# Mutating a minibinder against Chitinophaga TsaE

Target, the tRNA threonylcarbamoyladenosine biosynthesis protein TsaE from Chitinophaga (possibly one domain of it): MEWTFSQEELSATAASFWQHYKGQHIFTLEGPMGAGKTTFVKALCAARGVEDATASPTFSIINEYAFSENGQQYSIYHLDLYRLKDEEEAIAAGVEDTLYREHAISFVEWPDIISDLLPPETVRLQLSVLPDKKRLLRVG

Starting binder, 75 residues: QPWSTGRLVGAVWRRLRNENPDNLDESILQEALAEVRELLGGNPEAYEAMKAWVEKQFQRDLRRLAKRQAEAAAQ

Co-folded model of the target and the binder:
Amino acid sequence: MEWTFSQEELSATAASFWQHYKGQHIFTLEGPMGAGKTTFVKALCAARGVEDATASPTFSIINEYAFSENGQQYSIYHLDLYRLKDEEEAIAAGVEDTLYREHAISFVEWPDIISDLLPPETVRLQLSVLPDKKRLLRVG
Amino acid sequence: QPWSTGRLVGAVWRRLRNENPDNLDESILQEALAEVRELLGGNPEAYEAMKAWVEKQFQRDLRRLAKRQAEAAAQ
Repeated sequence: MEWTFSQEELSATAASFWQHYKGQHIFTLEGPMGAGKTTFVKALCAARGVEDATASPTFSIINEYAFSENGQQYSIYHLDLYRLKDEEEAIAAGVEDTLYREHAISFVEWPDIISDLLPPETVRLQLSVLPDKKRLLRVG
Repeated sequence: QPWSTGRLVGAVWRRLRNENPDNLDESILQEALAEVRELLGGNPEAYEAMKAWVEKQFQRDLRRLAKRQAEAAAQ
């Protein structure tokens, strides 16, 4: 499945994404530096009702965004593994624990160092930049 | 919405590994596979796919345990 979108279409694309993948919990997000991966994750959070402020203002490789749905509290975790060297550093930082938290959805940027930790049904997202500066999001 | 099958299977393996941090062996693997079989309700295709993944996790965690033991012995 694919989406082609401009910056103006970002929110609509995020909403359309959730219509197809709302039941999934672990995603990888790959693409070149500057493709807009973090911006896209924030749009996905906003489409679920996350507000700008999280419960924690601390910068880390694991960022938590809270939302409520049907009276239940949920979290979206954005994991950026770019600066980590290996799987052991990722585990020490709490990455494996985060992937298995209840009521949680995870988006993992730069997932290569944890490929063995990912469960078989992990959804793989690829974000690329097109010649007209639009973005292509591809699943699979 | 319930957890995906892969997350449920991963949670089984992770629990048994964490309950057996210094004595991870074939008996722990067989216990995990028995739980996974029951979780999947006897679906043989689903079981075979998840069995392969759990066996991979077992080998990975055996390597990690061996590394920790070698580091402790060197101190």

The site on the target includes loops around H25, R101–H103 and L118–E121, and a helical surface bearing Y100 and the acidic E87, E88, E96, D97 and D116. The binder meets it with its N-terminal loop and helices 1 and 3. Nothing here is measured: all structures and effects on binding come from a model.

Every mutation is in the binder, and each mutant is compared with the running best, initially the starting binder.

## The N-terminal loop and the start of helix 1

G6 hydrogen-bonds through its backbone to the target's E121. What does G6A do?

Result: The predicted effect is negative. The model cannot place this mutant reliably, which suggests that even a methyl group crowds the close approach to the target's loop.

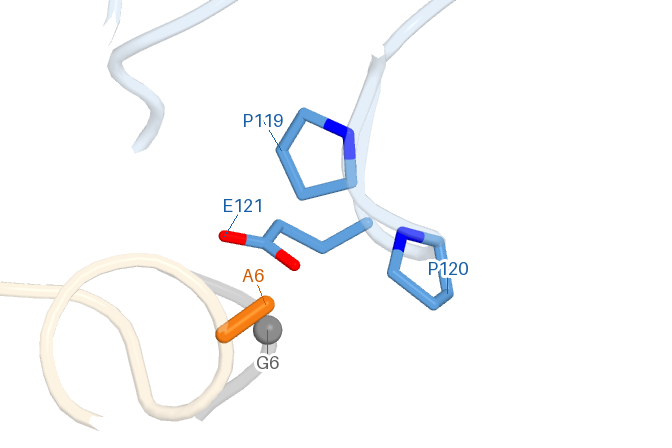
G6A beside the target's P119, P120 and E121, with the old side chain in gray, the new one in orange and target residues in blue. These views use one predicted model apiece and draw its polar contacts as dashes; a bond that most other predictions lack is treated as absent in the text.

S4, in the loop, also hydrogen-bonds to the target's E121. How does S4T fare?

Result: It is predicted to be tolerated, and is not kept. Threonine rests against the target's H25 and E121 without the hydrogen bond, so the added contact may offset the lost bond.

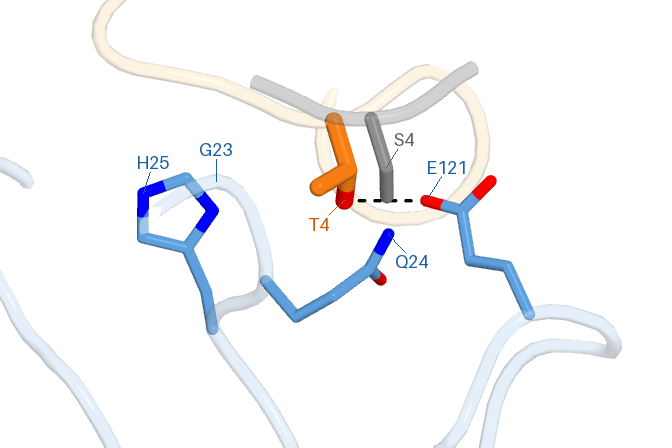
S4T with the target's Q24, H25 and E121.

W3 lies against the target's E102. What follows from W3Y?

Result: No real change is predicted, and the running best stands. Tyrosine keeps that contact and hydrogen-bonds to the side chain and backbone of the target's H103. Such bonds may earn little in a loop, where water can compete for them.

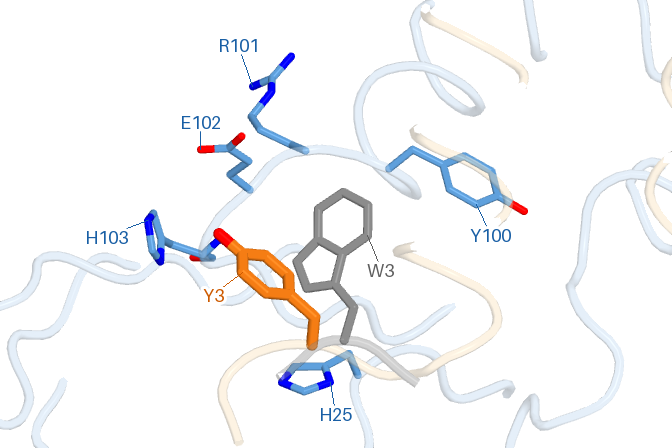
W3Y with the target's R101, E102 and H103.

What if S4Y puts an aromatic ring in place of the serine bonded to the target's E121?

Result: The predicted effect is neutral, so S4 stays. Y4 leans on the target's H25, while the binder's W3 trades the target's E102 for Q24. The loop seems able to rearrange around different side chains.

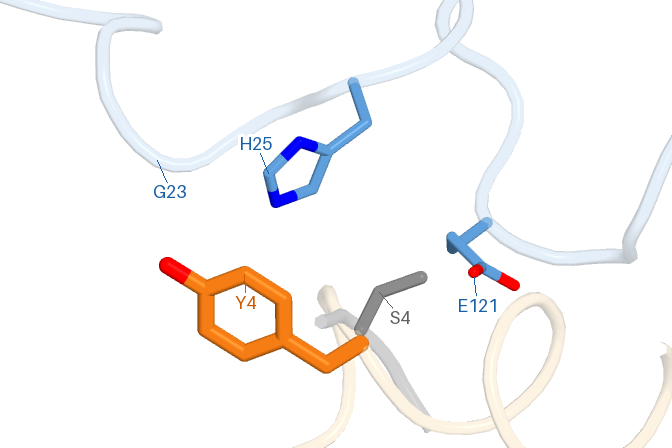
S4Y with the target's G23, H25 and E121.

G6D brings a carboxylate to the glycine whose backbone bonds to the target's E121. What is the effect?

Result: This is a predicted loss, with no dependable bound structure. Charge repulsion may contribute, but the alanine result suggests that bulk alone is a problem.

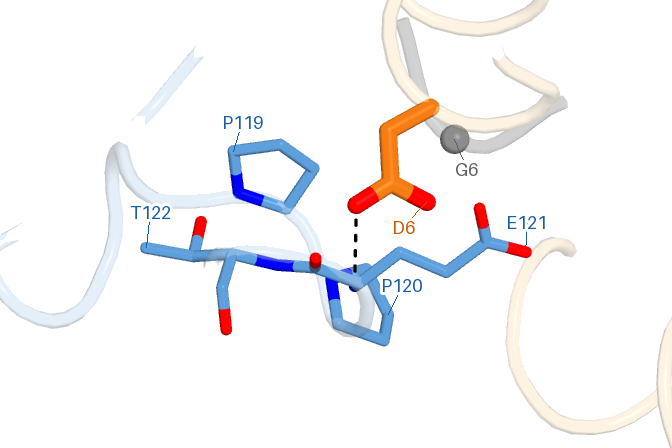
G6D with the target's P119, P120, E121 and T122.

## The helices facing Y100 and the acidic surface

G10 only grazes the target's Y100. How does G10A compare?

Result: Alanine is predicted to be tolerated, but is not carried forward. Both it and the binder's W53 now contact the target's Y100, while the binder's R60 loses its salt bridge to E87. A methyl group apparently fits here.

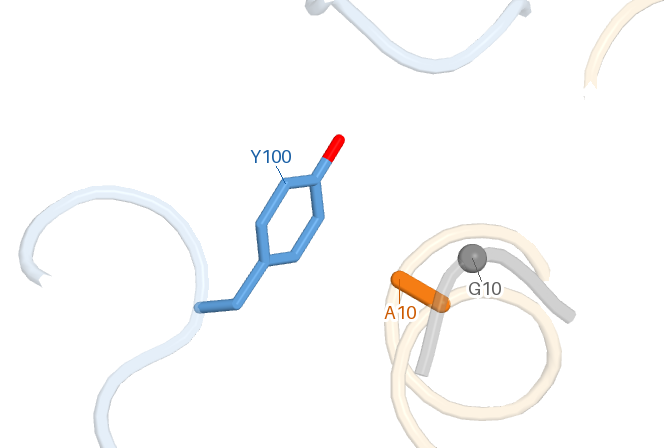
G10A with the target's Y100.

R60, in helix 3, forms salt bridges with the target's E87 and E96. What comes of R60K?

Result: The prediction hardly moves, and R60 remains. Lysine pairs only with E87, which the binder's R64 now joins. Neighbouring positive charges may be able to share this acidic surface in several ways.

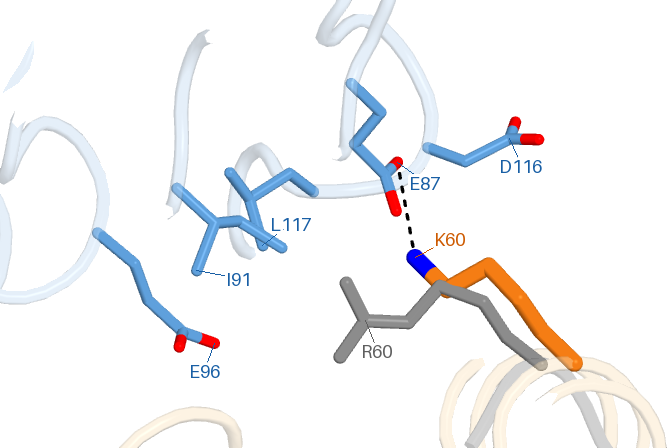
R60K with the target's E87, I91 and E96.

R7 touches the target's H25 and bonds to its R101 backbone. R14 pairs with the target's E96 and D97 and lies against Y100, while Q69 has no lasting contact. What does R7L+R14V+Q69R do?

Result: Together they are predicted to be neutral, and none is kept. L7 meets the target's H25, I26 and Y100, V14 meets E96 and Y100, and R69 stays clear. The binder's T5 and W53 lose hydrogen bonds, while its N18 gains one to the target's D97. Gains and losses may cancel, but the individual effects cannot be separated.

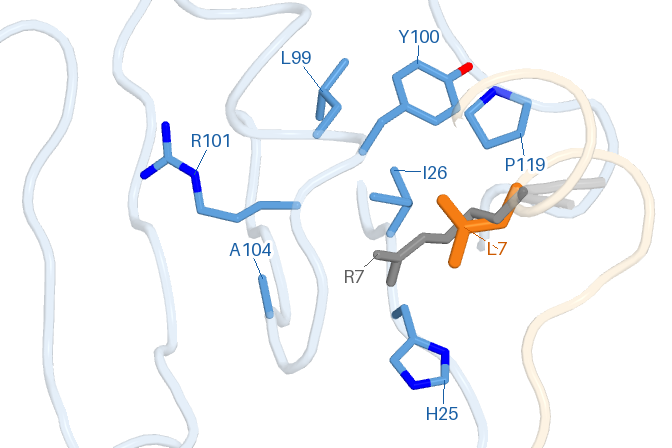
R7L with the target's H25, I26, Y100 and R101.

How does G6P affect the position whose backbone bonds to the target's E121?

Result: Proline is predicted to be damaging, and the binder's placement becomes uncertain. It adds bulk, as alanine and aspartate do, and also lacks the backbone NH that can donate a hydrogen bond.

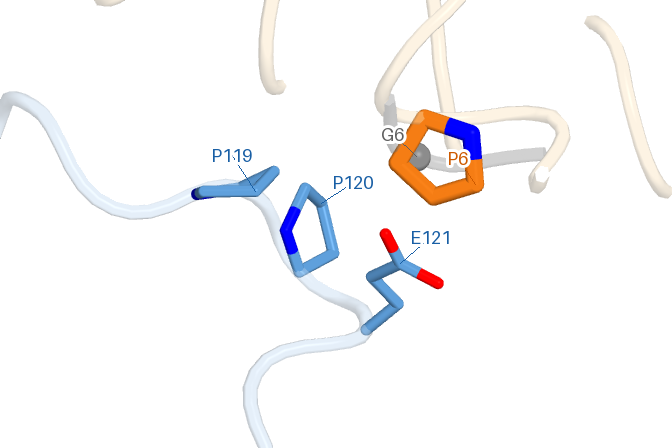
G6P with the target's P119, P120 and E121.

R17, farther along helix 1, makes a salt bridge with the target's E96. What happens with R17I?

Result: The predicted effect is negative, and no trustworthy complex emerges. A short hydrocarbon side chain cannot pair with glutamate, so the loss may reflect a missing electrostatic anchor.

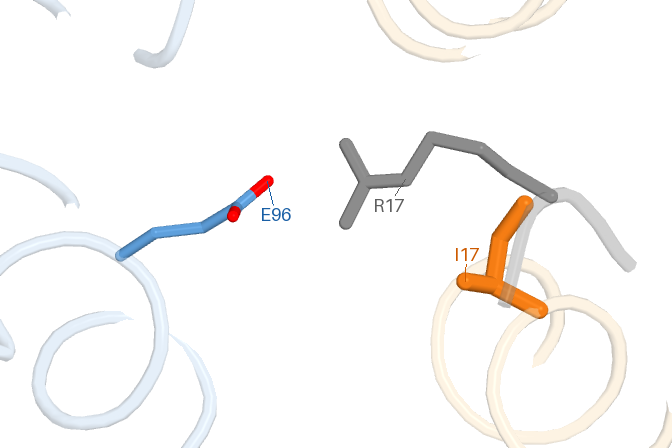
R17I with the target's E96.

## Around the target's H25 and R101

R7 lies against the target's H25 and hydrogen-bonds to its R101 backbone. How does R7H fare?

Result: It is predicted to be tolerated, leaving the starting binder as the running best. Histidine bonds to the target's backbone at L99 and R101 and touches Y100. Arginine's full positive charge seems dispensable here.

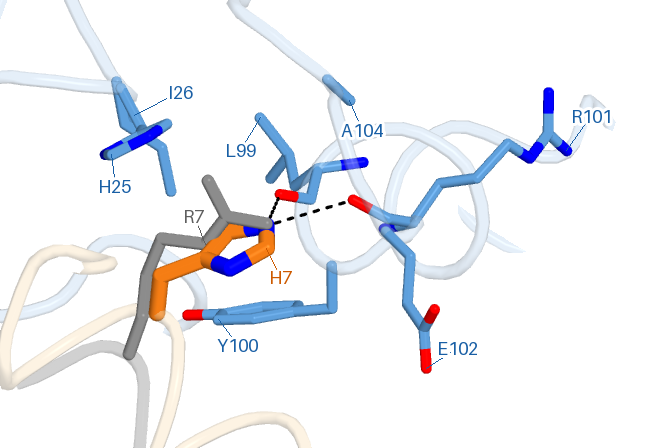
R7H with the target's H25, L99, Y100 and R101.

W3 touches the target's E102, T5 bonds through its backbone to E121, and R7 engages H25 and R101. What is the effect of W3Y+T5P+R7Y?

Result: This is a large predicted gain, and the mutant becomes the running best. Y7 nestles against the target's H25, I26 and Y100, hydrogen-bonds to the backbone of R101, H103 and A104, and uses its own backbone to bond to E121. P5 rests on the target's E121, while Y3 only brushes G23 and Q24.

Tyrosine offers a ring for burial and a hydroxyl for backbone groups, and proline often suits the start of a helix. Y7 is a plausible contributor, especially as W3Y alone is neutral, but no mutant separates R7Y from T5P.

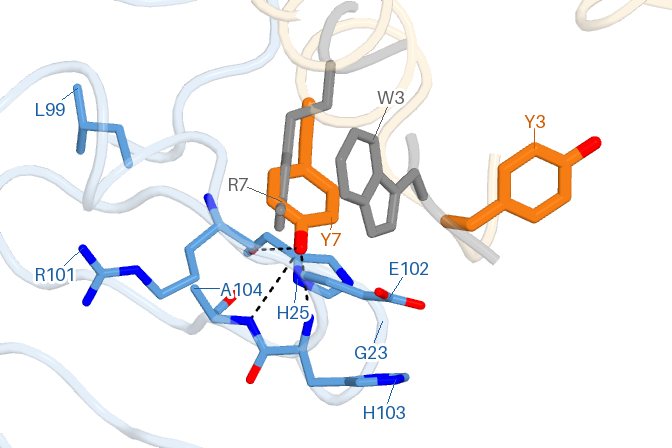
R7Y and W3Y with the target's G23, H25, R101, H103 and A104.

## Along helix 1 and its neighbours

In the running best, R14 contacts the target's E96, D97 and Y100, forming a salt bridge with D97. What does R14V do alone?

Result: Valine is predicted to be advantageous and joins the running best. It sits against E96 and Y100, while the binder's R17 and N18 take up the target's D97 with a salt bridge and a hydrogen bond. A compact side chain may cover the ring while leaving the acid to its neighbours. The earlier, neutral combination containing R14V has different companions, which may mask this effect.

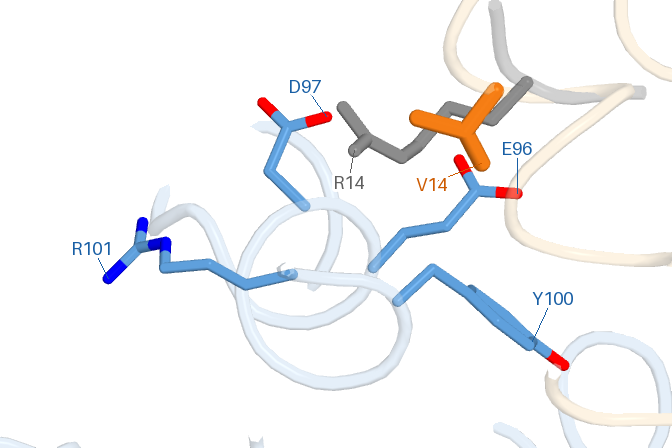
R14V with the target's E96, D97 and Y100.

Q1, at the binder's tip, makes only glancing contact with the target's H20 and G23. How does Q1L compare?

Result: The predicted effect is neutral, and Q1 stays. Leucine finds no stable partner, so this end probably contributes little.

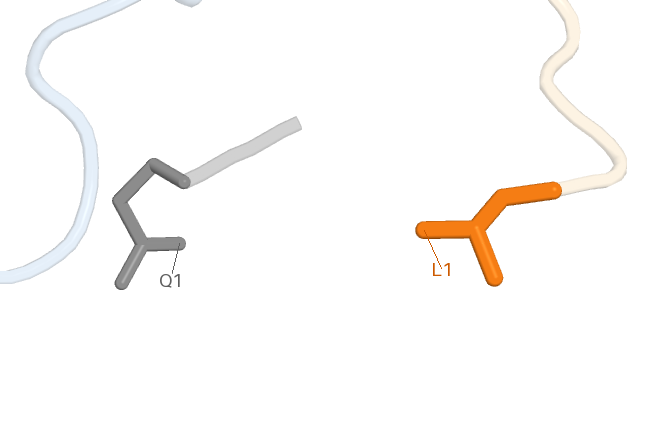
Q1L, with the old binder laid onto the new pose and no target residue near enough to draw.

G10 still just skims the target's Y100. What follows from G10F?

Result: Phenylalanine is predicted to be severely damaging. It reaches the target's L99, Y100 and P119, but the binder's Y7 loses contact with Y100 and its bonds to the H103 and A104 backbone. The ring probably disturbs Y7's seating, so new contacts come at the expense of more useful ones.

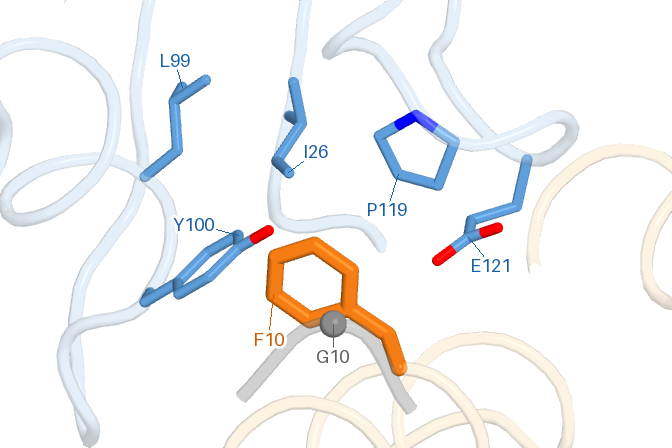
G10F with the target's I26, L99, Y100 and P119.

G10 is at the edge of contact with the target's Y100, K56 pairs with its D116, and Q57 bonds to the D116 backbone. How does G10L+K56I+Q57T fare?

Result: The predicted loss is large, and the model settles on no credible arrangement. Crowding at position 10 would fit the phenylalanine result, but weakening the hold on D116 could matter too. No single mutation can be blamed.

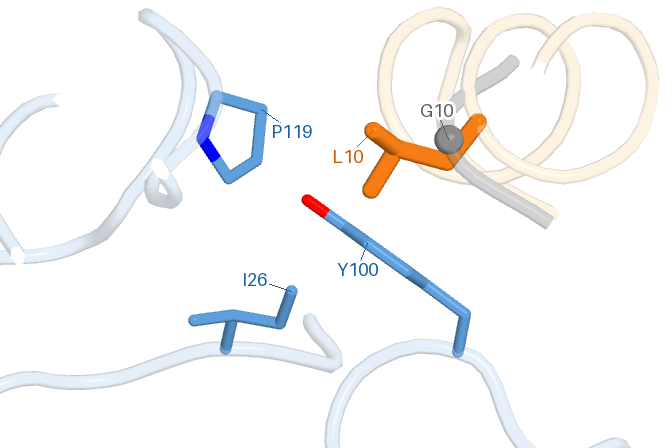
G10L with the target's I26, Y100 and P119.

A11 makes slight contact with the target's Y100. What does A11I do?

Result: The predicted effect is positive, and I11 enters the running best. Isoleucine lies against the target's Y100 and E102, although the binder's R64 loses its salt bridge to E88. The larger side chain probably fills spare room beside the aromatic ring.

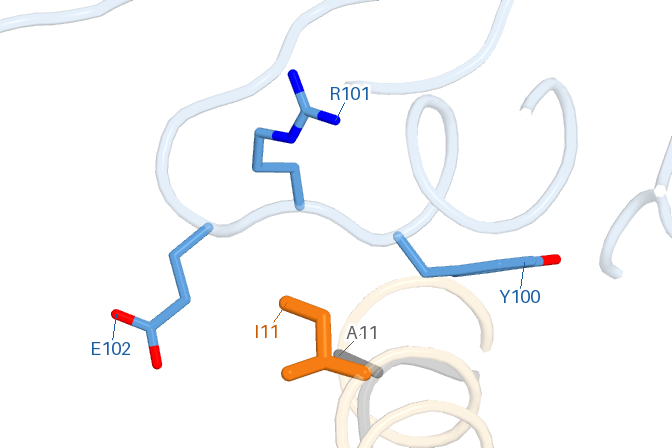
A11I with the target's Y100, R101 and E102.

V9, in helix 1, has no persistent contact with the target. What comes of V9A?

Result: Alanine is predicted to be tolerated and is not adopted. It too stays off the target, which probably explains the indifference. Elsewhere, the binder's R64 regains the target's E88, and its K56 lies less closely against D116.

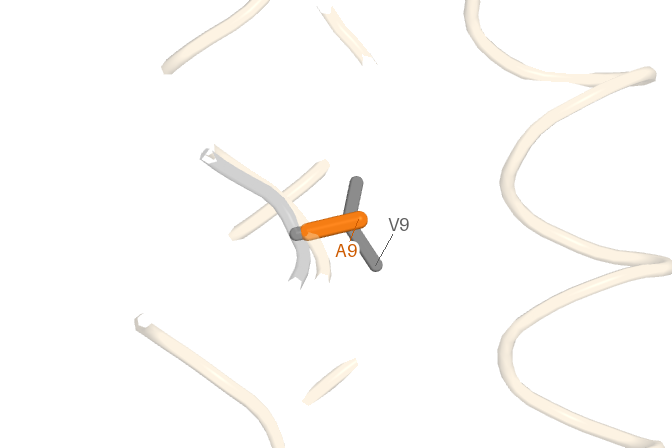
V9A, with no target residue near enough to draw.

G6 still bonds through its backbone to the target's E121. What does G6D do in the present running best?

Result: The predicted effect is strongly negative. D6 presses against the target's P119, P120 and E121 and bonds to the E121 backbone, but brings like charges together. The binder's Y7 also loses its bond to the target's H103 backbone. Crowding would account for every substitution tried here, with repulsion a likely extra cost for aspartate.

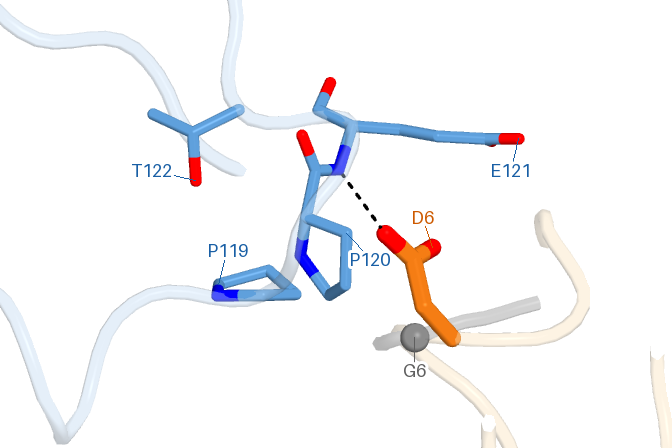
G6D in the running best, with the target's P119, P120, E121 and T122.

## The whole interface

The best design overall carries W3Y+T5P+R7Y+A11I+R14V. Its predicted gain over the start is large, and its interface is modelled with confidence.

Final sequence: QPYSPGYLVGIVWVRLRNENPDNLDESILQEALAEVRELLGGNPEAYEAMKAWVEKQFQRDLRRLAKRQAEAAAQ

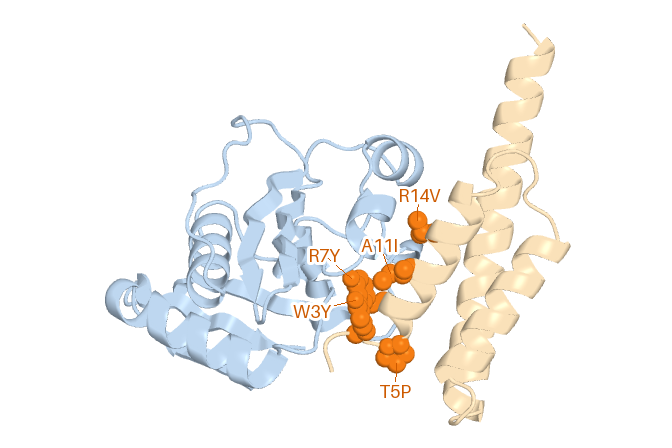
The final complex, with the target in pale blue, the binder in pale orange and side chains that differ from the start as orange spheres.

## What this target wants

The predictions favor a binder whose helix 1 approaches the target's P119–E121 loop closely, with glycine at position 6. They favor P5 and Y7 as introduced together with Y3, with Y7 set among the target's H25, I26 and Y100 and bonded to nearby backbone.

Around the target's Y100, the preferred size depends on position: glycine or alanine at binder position 10, a larger hydrophobic isoleucine at 11, and a compact valine at 14. Beyond these, the binder's R17 supplies positive charge for the target's E96 and D97, with N18 bonding to D97.

Helix 3 completes the modelled interface, though its positions are less well tested. The binder's M50 and W53 cover the target's L118–P120 stretch, and W53 also reaches Y100. The binder's K56 and Q57 hold the target's D116, while its R60 and K67 pair with the target's E96 and E88.

The predictions argue against replacing G6, especially with an acid, against a bulky side chain at position 10, and against trading R17 for a hydrophobic residue. The changes tried singly at positions 1, 3, 4, 9 and 60 bring no predicted benefit, even where they add contacts.